The starting design is an antibody Fv, made of a VH and a VL chain, modelled against a bacterial TGS domain-containing protein. All structures and binding effects described here are computed, not measured.

Target: MTAVSPATGEGLEEVRKNLFRLLNVVRVYSKAPGKKPDLAEPFTLRRGSTVMDMAQAVHKDFAQNLKYARIWRPDKFQGQMANREQALEDGDIIELHM

Starting design: VH: EVQLVESGGGLVQPGGSLRLSCAASGFTFSSYFMNWVRQAPGKGLEWVANIESDGGIAYYVDSVRGRFTISRDNAKNSLYLQMNSLRAEDTAVYYCARTSIDPSGSILGHFDYWGQGTLVTVSS VL: DIQMTQSPSTLSASVGDRVTITCRASQSISSSLAWYQQKPRKAPKLLIYKASNLQSGVPSRFSGSGSGTEFTLTISSLQPDDFATYYCQQTTFLPYTFGGGTKVEIK

Structure prediction before any mutation:
């Protein structure tokens, strides 16, 4: 438990640091079919987010019409077709198919 | 009612080829991803191949990649599996199976309808 | 690839018994799991999808539960028609993989 002092603001920074440690996020990247991944514009999602959560982050029309995704992850995925409930991890490259 | 009927199984020597067919009826065939799933005698189920609804992309289990080709003809409501360079371990009943989708058209990944199967025996 | 481990491999029970079959995934698959029933020389029949949803036409004595890595199929009161082999399948990503099966024998 981090003590907080309202008078100095000391402890508020430590609360923020602890909150960030508790807020697990992952960065995932989109890829259009037949094109290179867009590594310059990641999507930041909470840890435990799924393909469906990424589709919603991209655009509501993608989420509404999503059939499946292809996923790349070093040592795990090499473009396998996955359903909308597939969990994402930091660094994943996702190709959304409608 | 949904029906899937496989044909084309038989006895073939190692290194030989066979082409399996699956005739579909009772649903809009062109809206569904289709699969082949096999079962060796006395053994469990193994997914073999999947083809997207428009025939554009196909996926294979590693043991058959490069030897088997899944294809479909949506005008004829038919699914095919061309099997080349057959091996003894390919001996199995081969099932045609439909990938289930939710109301929005998204892939669920389980198989809601199966054909009766066709037996492929690869033996000298 | 996701390994699916079923237990037990064989189960003997009497009519009216409550039967539970377990399936474990080698990694989390959320609720993307299906259960099939297969009788000798017949195709598998879908029972349960998305871990707990009963397929249309399947008797209500069948139910599924679980998420993540551990799943169960329950038959609340075993009937003579339930003699079969049961398979689980992960449905989250290709290649789809099946458990090794559980043969249910009626005493």
């Amino acid at each position: 438990m981090t003590a907080v002092s309202p008078a100095t603001g000391e402890g508020l920074e430590e609360v923020r640091k602890n909150l960030f440690r508790l807020l697990n996020v992952v960065r995932v990247y989109s890829k259009a079919p037949g094109k290179k991944p867009d590594l310059a514009e990641p999507f930041t999602l909470r840890r435990g987010s799924t393909v469906m959560d990424m589709a919603q982050a991209v655009h509501k029309d993608f989420a509404q019409n999503l059939k499946y995704a292809r996923i790349w992850r070093p040592d795990k995925f090499q473009g396998q077709m996955a359903n909308r409930e597939q969990a994402l991890e930091d660094g994943d490259i996702i190709e959304l198919h409608m | 009612e949904v029906q899937l009927v496989e044909s084309g199984g038989g006895l073939v020597q190692p290194g030989g080829s066979l082409r399996l067919s699956c005739a579909a009826s009772g649903f809009t065939f062109s809206s569904y991803f289709m699969n082949w799933v096999r079962q060796a005698p006395g053994k469990g189920l193994e997914w073999v191949a999947n083809i997207e609804s428009d025939g554009g992309i196909a996926y294979y289990v590693d043991s058959v990649r490069g030897r088997f080709t899944i294809s479909r003809d949506n005008a004829k409501n038919s699914l095919y599996l061309q099997m080349n360079s057959l091996r003894a371990e390919d001996t199995a009943v081969y099932y045609c199976a439909r990938t289930s989708i939710d109301p929005s058209g998204s892939i669920l990944g389980h198989f809601d309808y199966w054909g009766q199967g066709t037996l492929v025996t690869v033996s000298s | 690839d996701i390994q699916m481990t079923q237990s037990p491999s064989t189960l003997s029970a009497s009519v009216g018994d409550r039967v539970t079959i377990t399936c474990r995934a080698s990694q989390s698959i959320s609720s993307s799991l299906a259960w099939y029933q297969q009788k000798p020389r017949k195709a598998p029949k879908l029972l349960i999808y998305k871990a707990s949803n009963l397929q249309s036409g399947v008797p209500s004595r069948f139910s599924g539960s679980g998420s993540g890595t551990e799943f169960t199929l329950t038959i609340s009161s075993l009937q003579p028609d339930d003699f079969a082999t049961y398979y689980c399948q992960q449905t989250t990503f290709l290649p789809y993989t099946f458990g090794g099966g559980t043969k249910v024998e009626i005493k």

Residues are numbered sequentially along each chain, not by an antibody scheme. VH F33, E52 and Y59 gather around target Y68 and M81, while the third VH loop reaches target L66, K67 and R84. The third VL loop forms backbone hydrogen bonds with target M81 and N83, and the first reaches target K76, N83 and E85. Each variant is built on the working design, the best so far, and compared with it.

## Variant 1: VH 104

What does VH S104R do to a serine that hydrogen-bonds to target R84?

It is expected to reduce affinity sharply, and no reliable binding pose emerges. A long, positive side chain beside R84 probably brings crowding and repulsion.

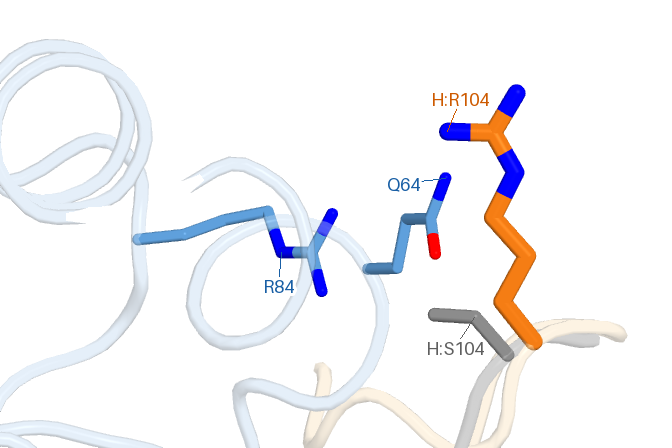
VH S104R is overlaid on the earlier pose near target Q64 and R84, with the old side chain gray, the new orange and the target blue. Only one of the repeated predictions is pictured each time, with dashes for its possible hydrogen bonds; only those that persist from model to model count as bonds in the text.

## Variant 2: Tyrosines

What happens when VH F33Y and VL F93Y each add a hydroxyl? VH F33 rests against target Y68 and M81, and VL F93 against target F77 and A82.

The pair is predicted to be very damaging, leaving the placement uncertain. Burying a hydroxyl without a partner could be costly at either site.

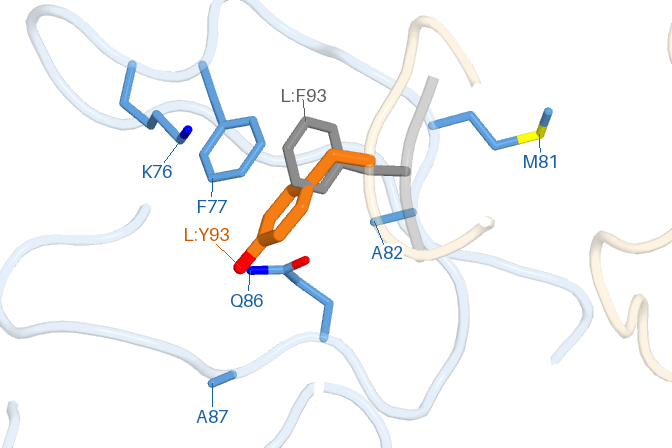
VL F93Y is overlaid on the earlier pose near target F77, A82 and Q86.

## Variant 3: Serines and a leucine

How does VH S106A fare with VL S31F, S32L and L94N? VH S106 hydrogen-bonds to target R84 and the backbone of L66 and K67. VL S31 grazes target E85, VL S32 hydrogen-bonds to target N83 and E85, and VL L94 meets target M81 through backbone and side chain.

The variant scores far below the working design, with no dependable pose. Losing the hydroxyl of VL S32 may matter, but no mutation is isolated.

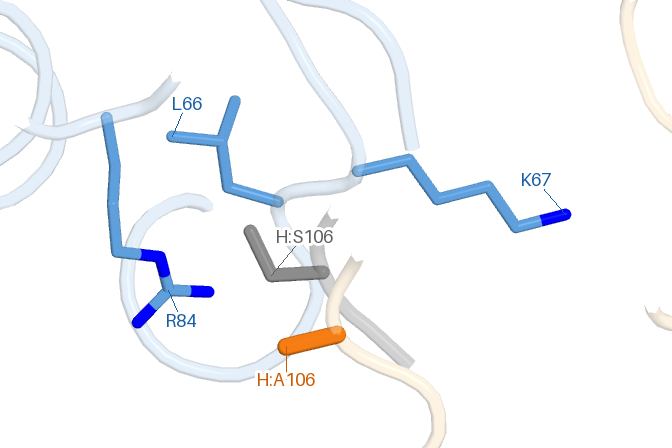
VH S106A is overlaid on the earlier pose beside target L66, K67 and R84.

## Variant 4: VH 106 and VL 93

What if VH S106A comes with VL F93I instead? The serine bonds to target L66, K67 and R84, and the phenylalanine lies against target F77 and A82.

Together they are expected to enhance affinity greatly, and both enter the working design. VH A106 nestles against target K67 and R84. VL I93 keeps the old contacts and adds target Q80 and Q86, while VL 30 to 32 engage target E85 more closely. The branched side chain may let VL seat better, though the credit cannot be divided.

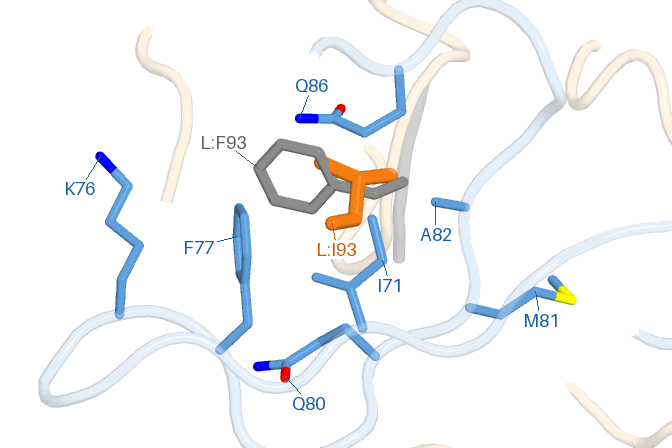
VL F93I is shown among target F77, Q80, A82 and Q86.

## Variant 5: VH 33

What does VH F33Y do alone, where the ring meets target Y68 and M81?

It is predicted to destabilize the complex severely, and the pose becomes uncertain. The hydroxyl probably finds too little room or no partner. This mutation could by itself account for variant 2.

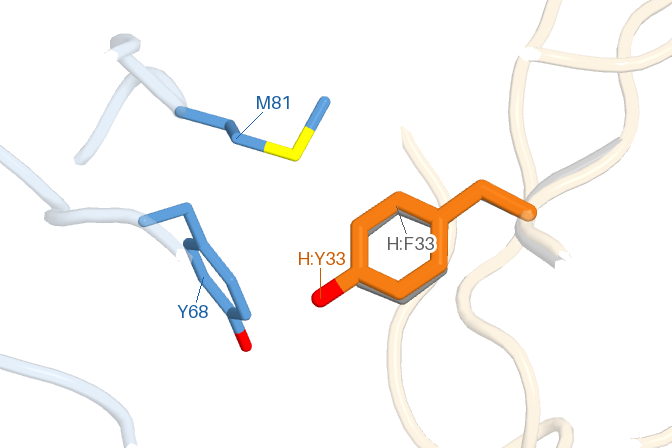
VH F33Y is overlaid on the earlier pose at target Y68 and M81.

## Variant 6: A larger ring

How does VH F33W compare with phenylalanine against target Y68 and M81?

It is expected to hurt, though less than tyrosine. Tryptophan keeps both contacts. Elsewhere, VH I107 reaches target M81 and VL S30 bonds to the target E85 backbone, but VL I93 loses target Q86. The extra bulk may shift the fit.

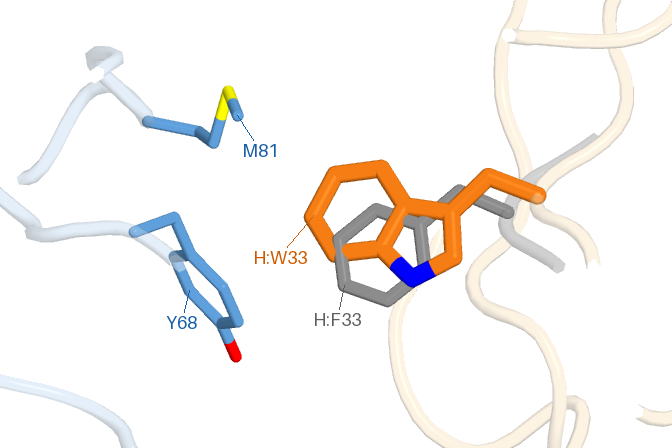
VH F33W is shown against target Y68 and M81.

## Variant 7: Arginines and tyrosines

What follows from VH I57R, S104R and A106Y with VL I93Y? VH I57 brushes target Y68 and R70, and VH S104 now only skims target Q64 and R84. VH A106 contacts target K67 and R84, and VL I93 contacts target F77, Q80, A82 and Q86.

A large loss of affinity is predicted, with no settled pose. Every side chain grows, and the arginines approach positive target residues, so crowding and repulsion are both plausible.

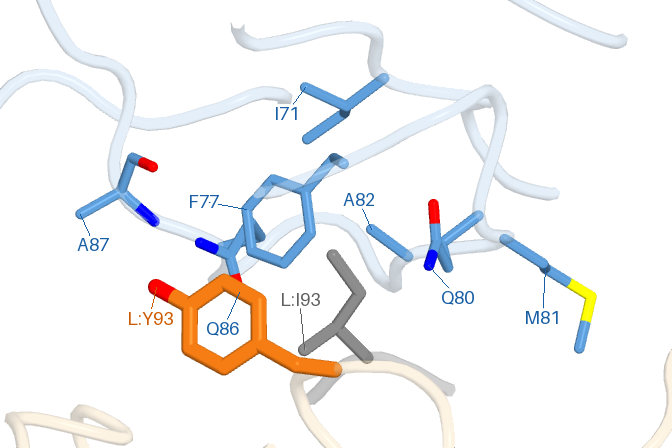
VL I93Y is overlaid on the earlier pose near target F77, Q80, A82 and Q86.

## Variant 8: Histidine

What about VH F33H, in place of the ring touching target Y68 and M81?

This variant scores far below the working design and cannot be placed reliably. Aromatic character seems insufficient: histidine is smaller and more polar than phenylalanine.

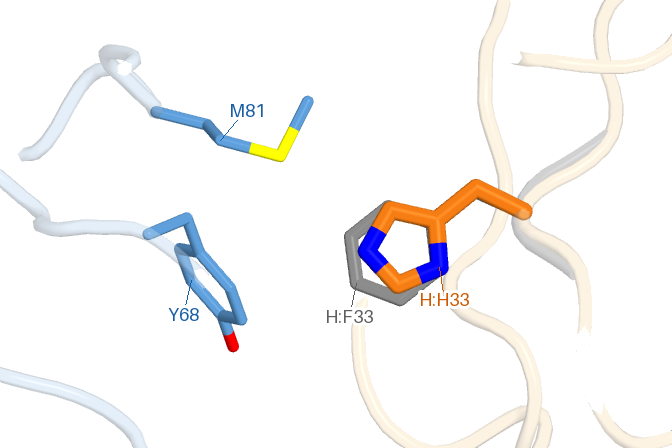
VH F33H is overlaid on the earlier pose at target Y68 and M81.

## Variant 9: Across three loops

How does VH A106V combine with VL S30L, S32Y and Y96L? VH A106 touches target K67 and R84. VL S30 touches target E85, VL S32 bonds to target N83 and E85, and VL Y96 grazes target M81.

The set is expected to hurt badly, and its pose is unresolved. Bulky replacements for the serines may disrupt the polar contacts around E85, but the cause is not isolated.

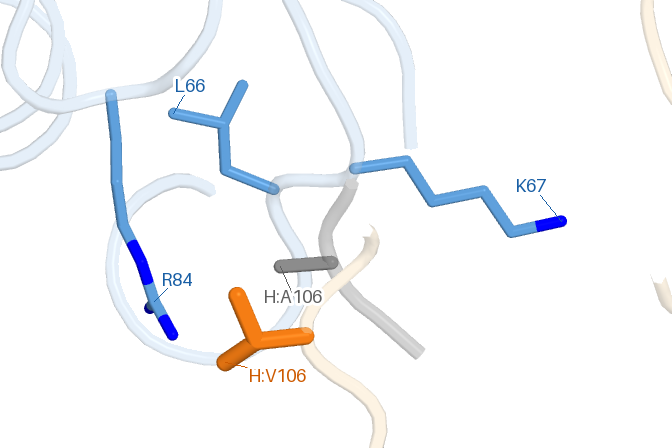
VH A106V is overlaid on the earlier pose beside target L66, K67 and R84.

## Variant 10: VL 92

What does VL T92Y change? The threonine hydrogen-bonds to target N83 and Q86, and its backbone pairs with that of N83.

The mutation is predicted to be tolerated, with no clear change, and is not kept. Tyrosine preserves the backbone pairing, lies against target E85 and Q86, and bonds to the backbone of target E85 and A87. VL S31 and S32 lose their backbone bonds to E85, so gains and losses may cancel.

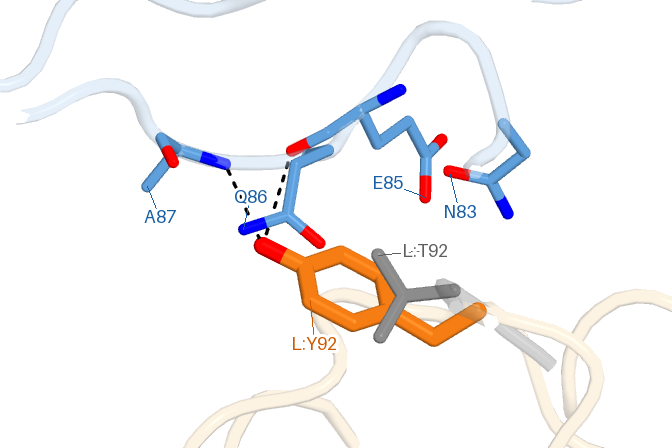
VL T92Y is shown with target N83, E85, Q86 and A87.

## Variant 11: VH 52 and the VL loops

What comes of VH E52S with VL S30L, T91K and L94I? VH E52 bonds to and rests on target Y68, and VL S30 touches target E85. The backbones of VL T91 and L94 bond to target N83 and M81 respectively, and L94 also leans on M81.

These mutations are predicted to be highly damaging, and no trustworthy pose results. Serine may fall short of Y68, or lysine may disturb the VL loop.

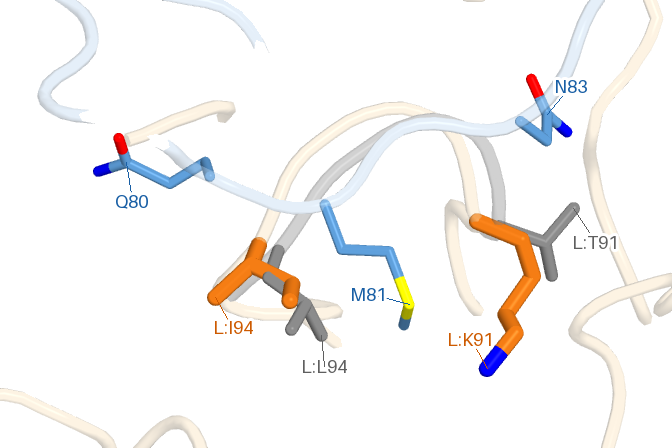
VL L94I and T91K are overlaid on the earlier pose near target Q80, M81 and N83.

## Variant 12: Hydroxyl to methyl

How does VL T92V fare, replacing the hydroxyl that bonds to target N83 and Q86?

It is predicted to stabilize the complex and joins the working design. Valine keeps the backbone pairing with N83 and fits against target N83, E85 and Q86. VL S30 and S31 gain hydrogen bonds to E85, although VH D102 loses its salt bridge with target R84. Compact nonpolar packing seems worth more here than the hydroxyl's bonds.

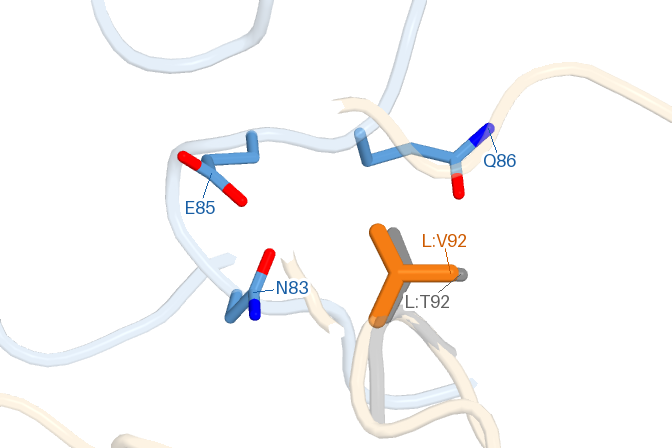
VL T92V is shown against target N83, E85 and Q86.

## Variant 13: VH 107 and VL 96

What do VH I107T and VL Y96R do together? VH I107 pairs backbones with target K67 and touches target Y68, while VL Y96 lightly contacts target M81.

They are expected to reduce affinity steeply, leaving the pose in doubt. Both add polarity near the Y68 and M81 patch, which may explain the loss.

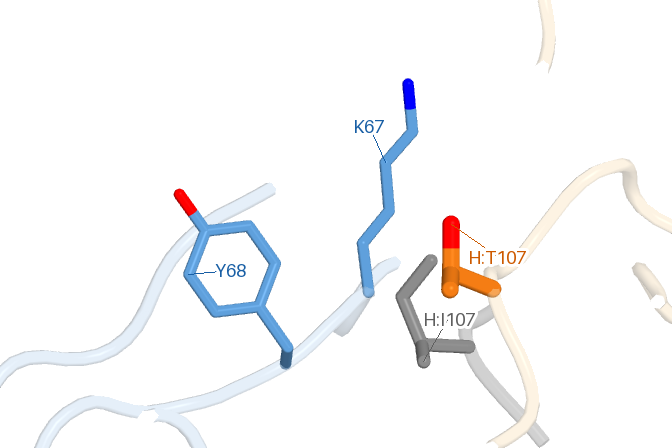
VH I107T is overlaid on the earlier pose at target K67 and Y68.

## Variant 14: The third VH loop

What is the effect of VH A106P and I107A? VH A106 now only brushes target L66, K67 and R84, while VH I107 bonds to the target K67 backbone and rests on Y68.

The pair scores far below the working design, without a credible pose. Proline may distort the loop beside that backbone bond, and alanine removes packing surface.

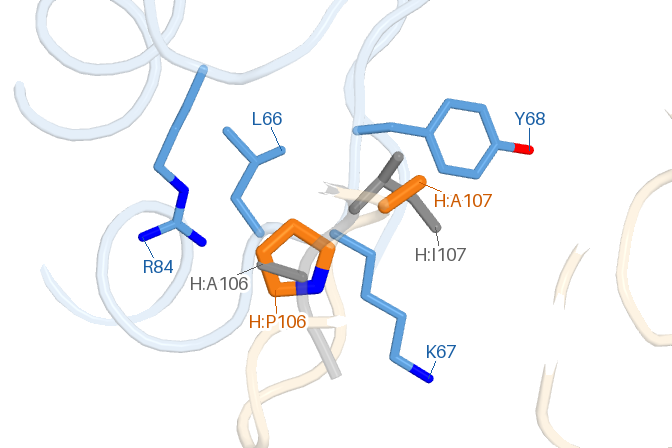
VH A106P and I107A are overlaid on the earlier pose near target L66, K67, Y68 and R84.

## Variant 15: VH 33 and VL 31

How do VH F33A and VL S31D perform? VH F33 covers target Y68 and M81, and VL S31 hydrogen-bonds to target E85.

The complex is predicted to be strongly destabilized, and its arrangement is uncertain. Alanine may leave a cavity and aspartate may repel E85; either could be responsible.

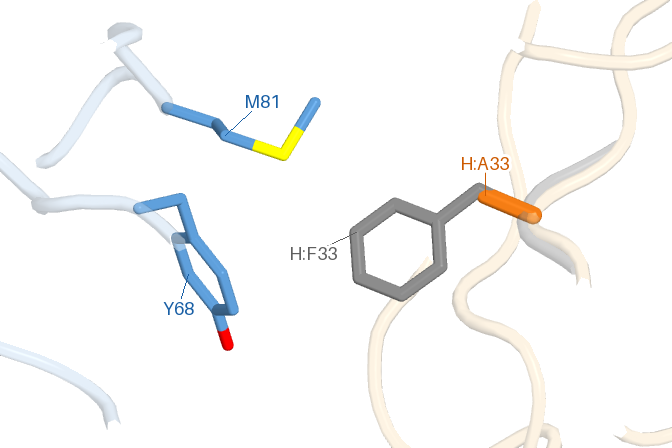
VH F33A is overlaid on the earlier pose at target Y68 and M81.

## Variant 16: Tryptophans

What happens with VH G105W and A106W? The glycine skims target K67, and the alanine skims target L66, K67 and R84.

The pair is expected to hurt. VH W105 still makes only slight contact with K67, whereas VH W106 lies against target M52, L66 and R84. VL S30 loses its bond to the target E85 backbone. The contacts do not clearly explain the decline, though loop strain is possible.

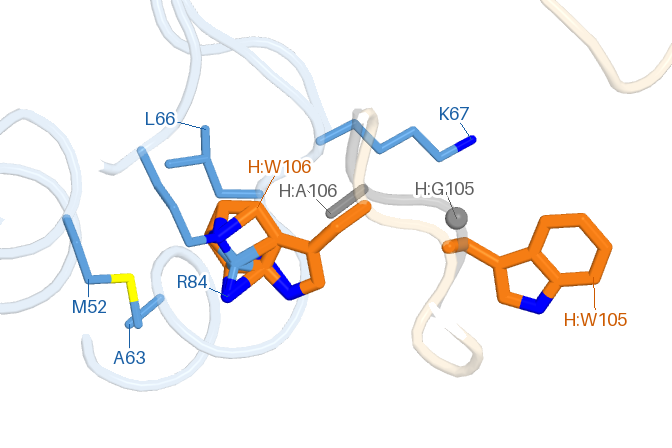
VH G105W and A106W are shown near target M52, L66, K67 and R84.

## Variant 17: VL 93

What does VL I93T do where isoleucine meets target F77, Q80 and A82?

It is expected to reduce affinity. Threonine keeps F77 and A82 and bonds to the target M81 backbone, but loses Q80. The new bond apparently cannot replace the lost nonpolar surface.

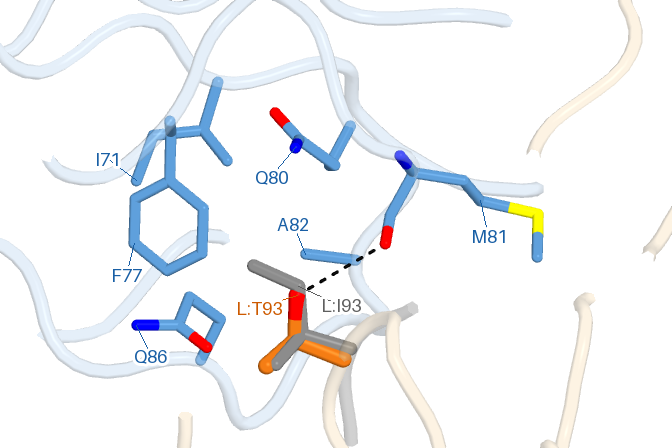
VL I93T is shown near target F77, Q80, M81 and A82.

## Variant 18: Both chains

How do VH S53D and I107V work with VL V92I and L94T? VH S53 has no steady target contact, and VH I107 engages target K67 and Y68. VL V92 meets target N83, E85 and Q86, and VL L94 meets target M81.

The combination is predicted to be advantageous and becomes the working design. VH D53 forms a salt bridge with target K67. VH V107 keeps its backbone bond and lies against target K67 and M81 instead of Y68. VL I92 retains valine's contacts, and VL T94 keeps its backbone pairing while adding a bond to the M81 backbone. VL S30 and S31 give up hydrogen bonds to E85. The salt bridge plausibly helps, but no mutation is tested alone.

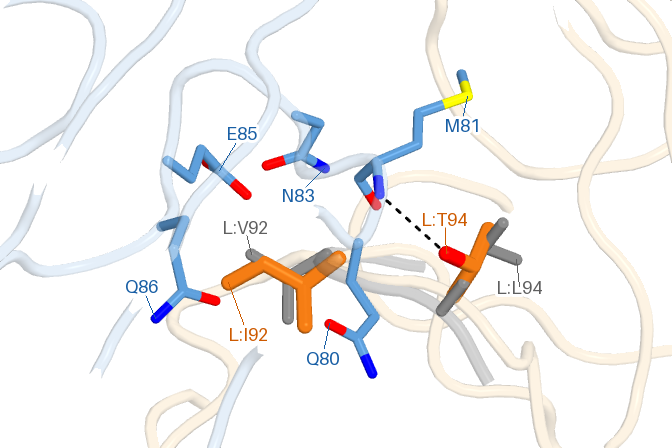
VL V92I and L94T are shown with target M81, N83, E85 and Q86.

## What the target wants

The best design is variant 18, which scores far above the start and has a confidently predicted interface. It carries VH S53D, S106A and I107V with VL T92I, F93I and L94T.

Final design: VH: EVQLVESGGGLVQPGGSLRLSCAASGFTFSSYFMNWVRQAPGKGLEWVANIEDDGGIAYYVDSVRGRFTISRDNAKNSLYLQMNSLRAEDTAVYYCARTSIDPSGAVLGHFDYWGQGTLVTVSS VL: DIQMTQSPSTLSASVGDRVTITCRASQSISSSLAWYQQKPRKAPKLLIYKASNLQSGVPSRFSGSGSGTEFTLTISSLQPDDFATYYCQQTIITPYTFGGGTKVEIK

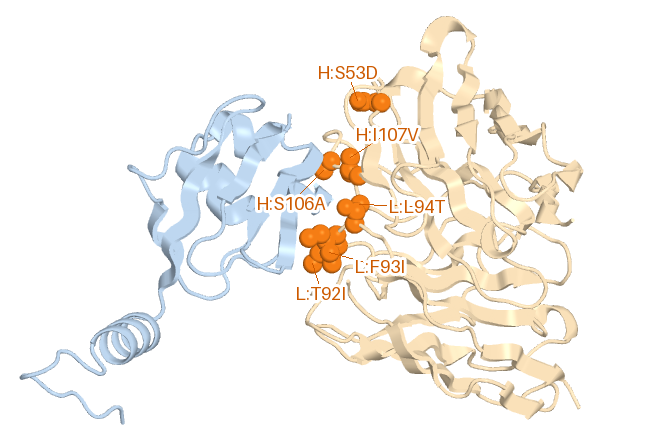
The final complex shows the target in pale blue, the binder in pale orange and the side chains changed from the start as orange spheres.

The predictions favor phenylalanine at VH 33 against target Y68 and M81, supported by VH E52 and Y59. They favor branched nonpolar side chains at VL 92, along target N83, E85 and Q86, and at VL 93, against target F77, Q80 and A82. Backbone bonds from VH 107 to target K67, VL 91 and 92 to target N83, and VL 94 to target M81 persist from start to finish.

Aspartate at VH 53, alanine at VH 106, valine at VH 107 and threonine at VL 94 are favored only as parts of combinations. The serines at VL 30 to 32 appear to suit target E85, though their replacements were never tested alone.

The predictions argue against larger or more polar rings at VH 33, threonine at VL 93, and arginine at VH 104 beside target R84. Less certainly, they also disfavor added bulk at VH 105 and 106.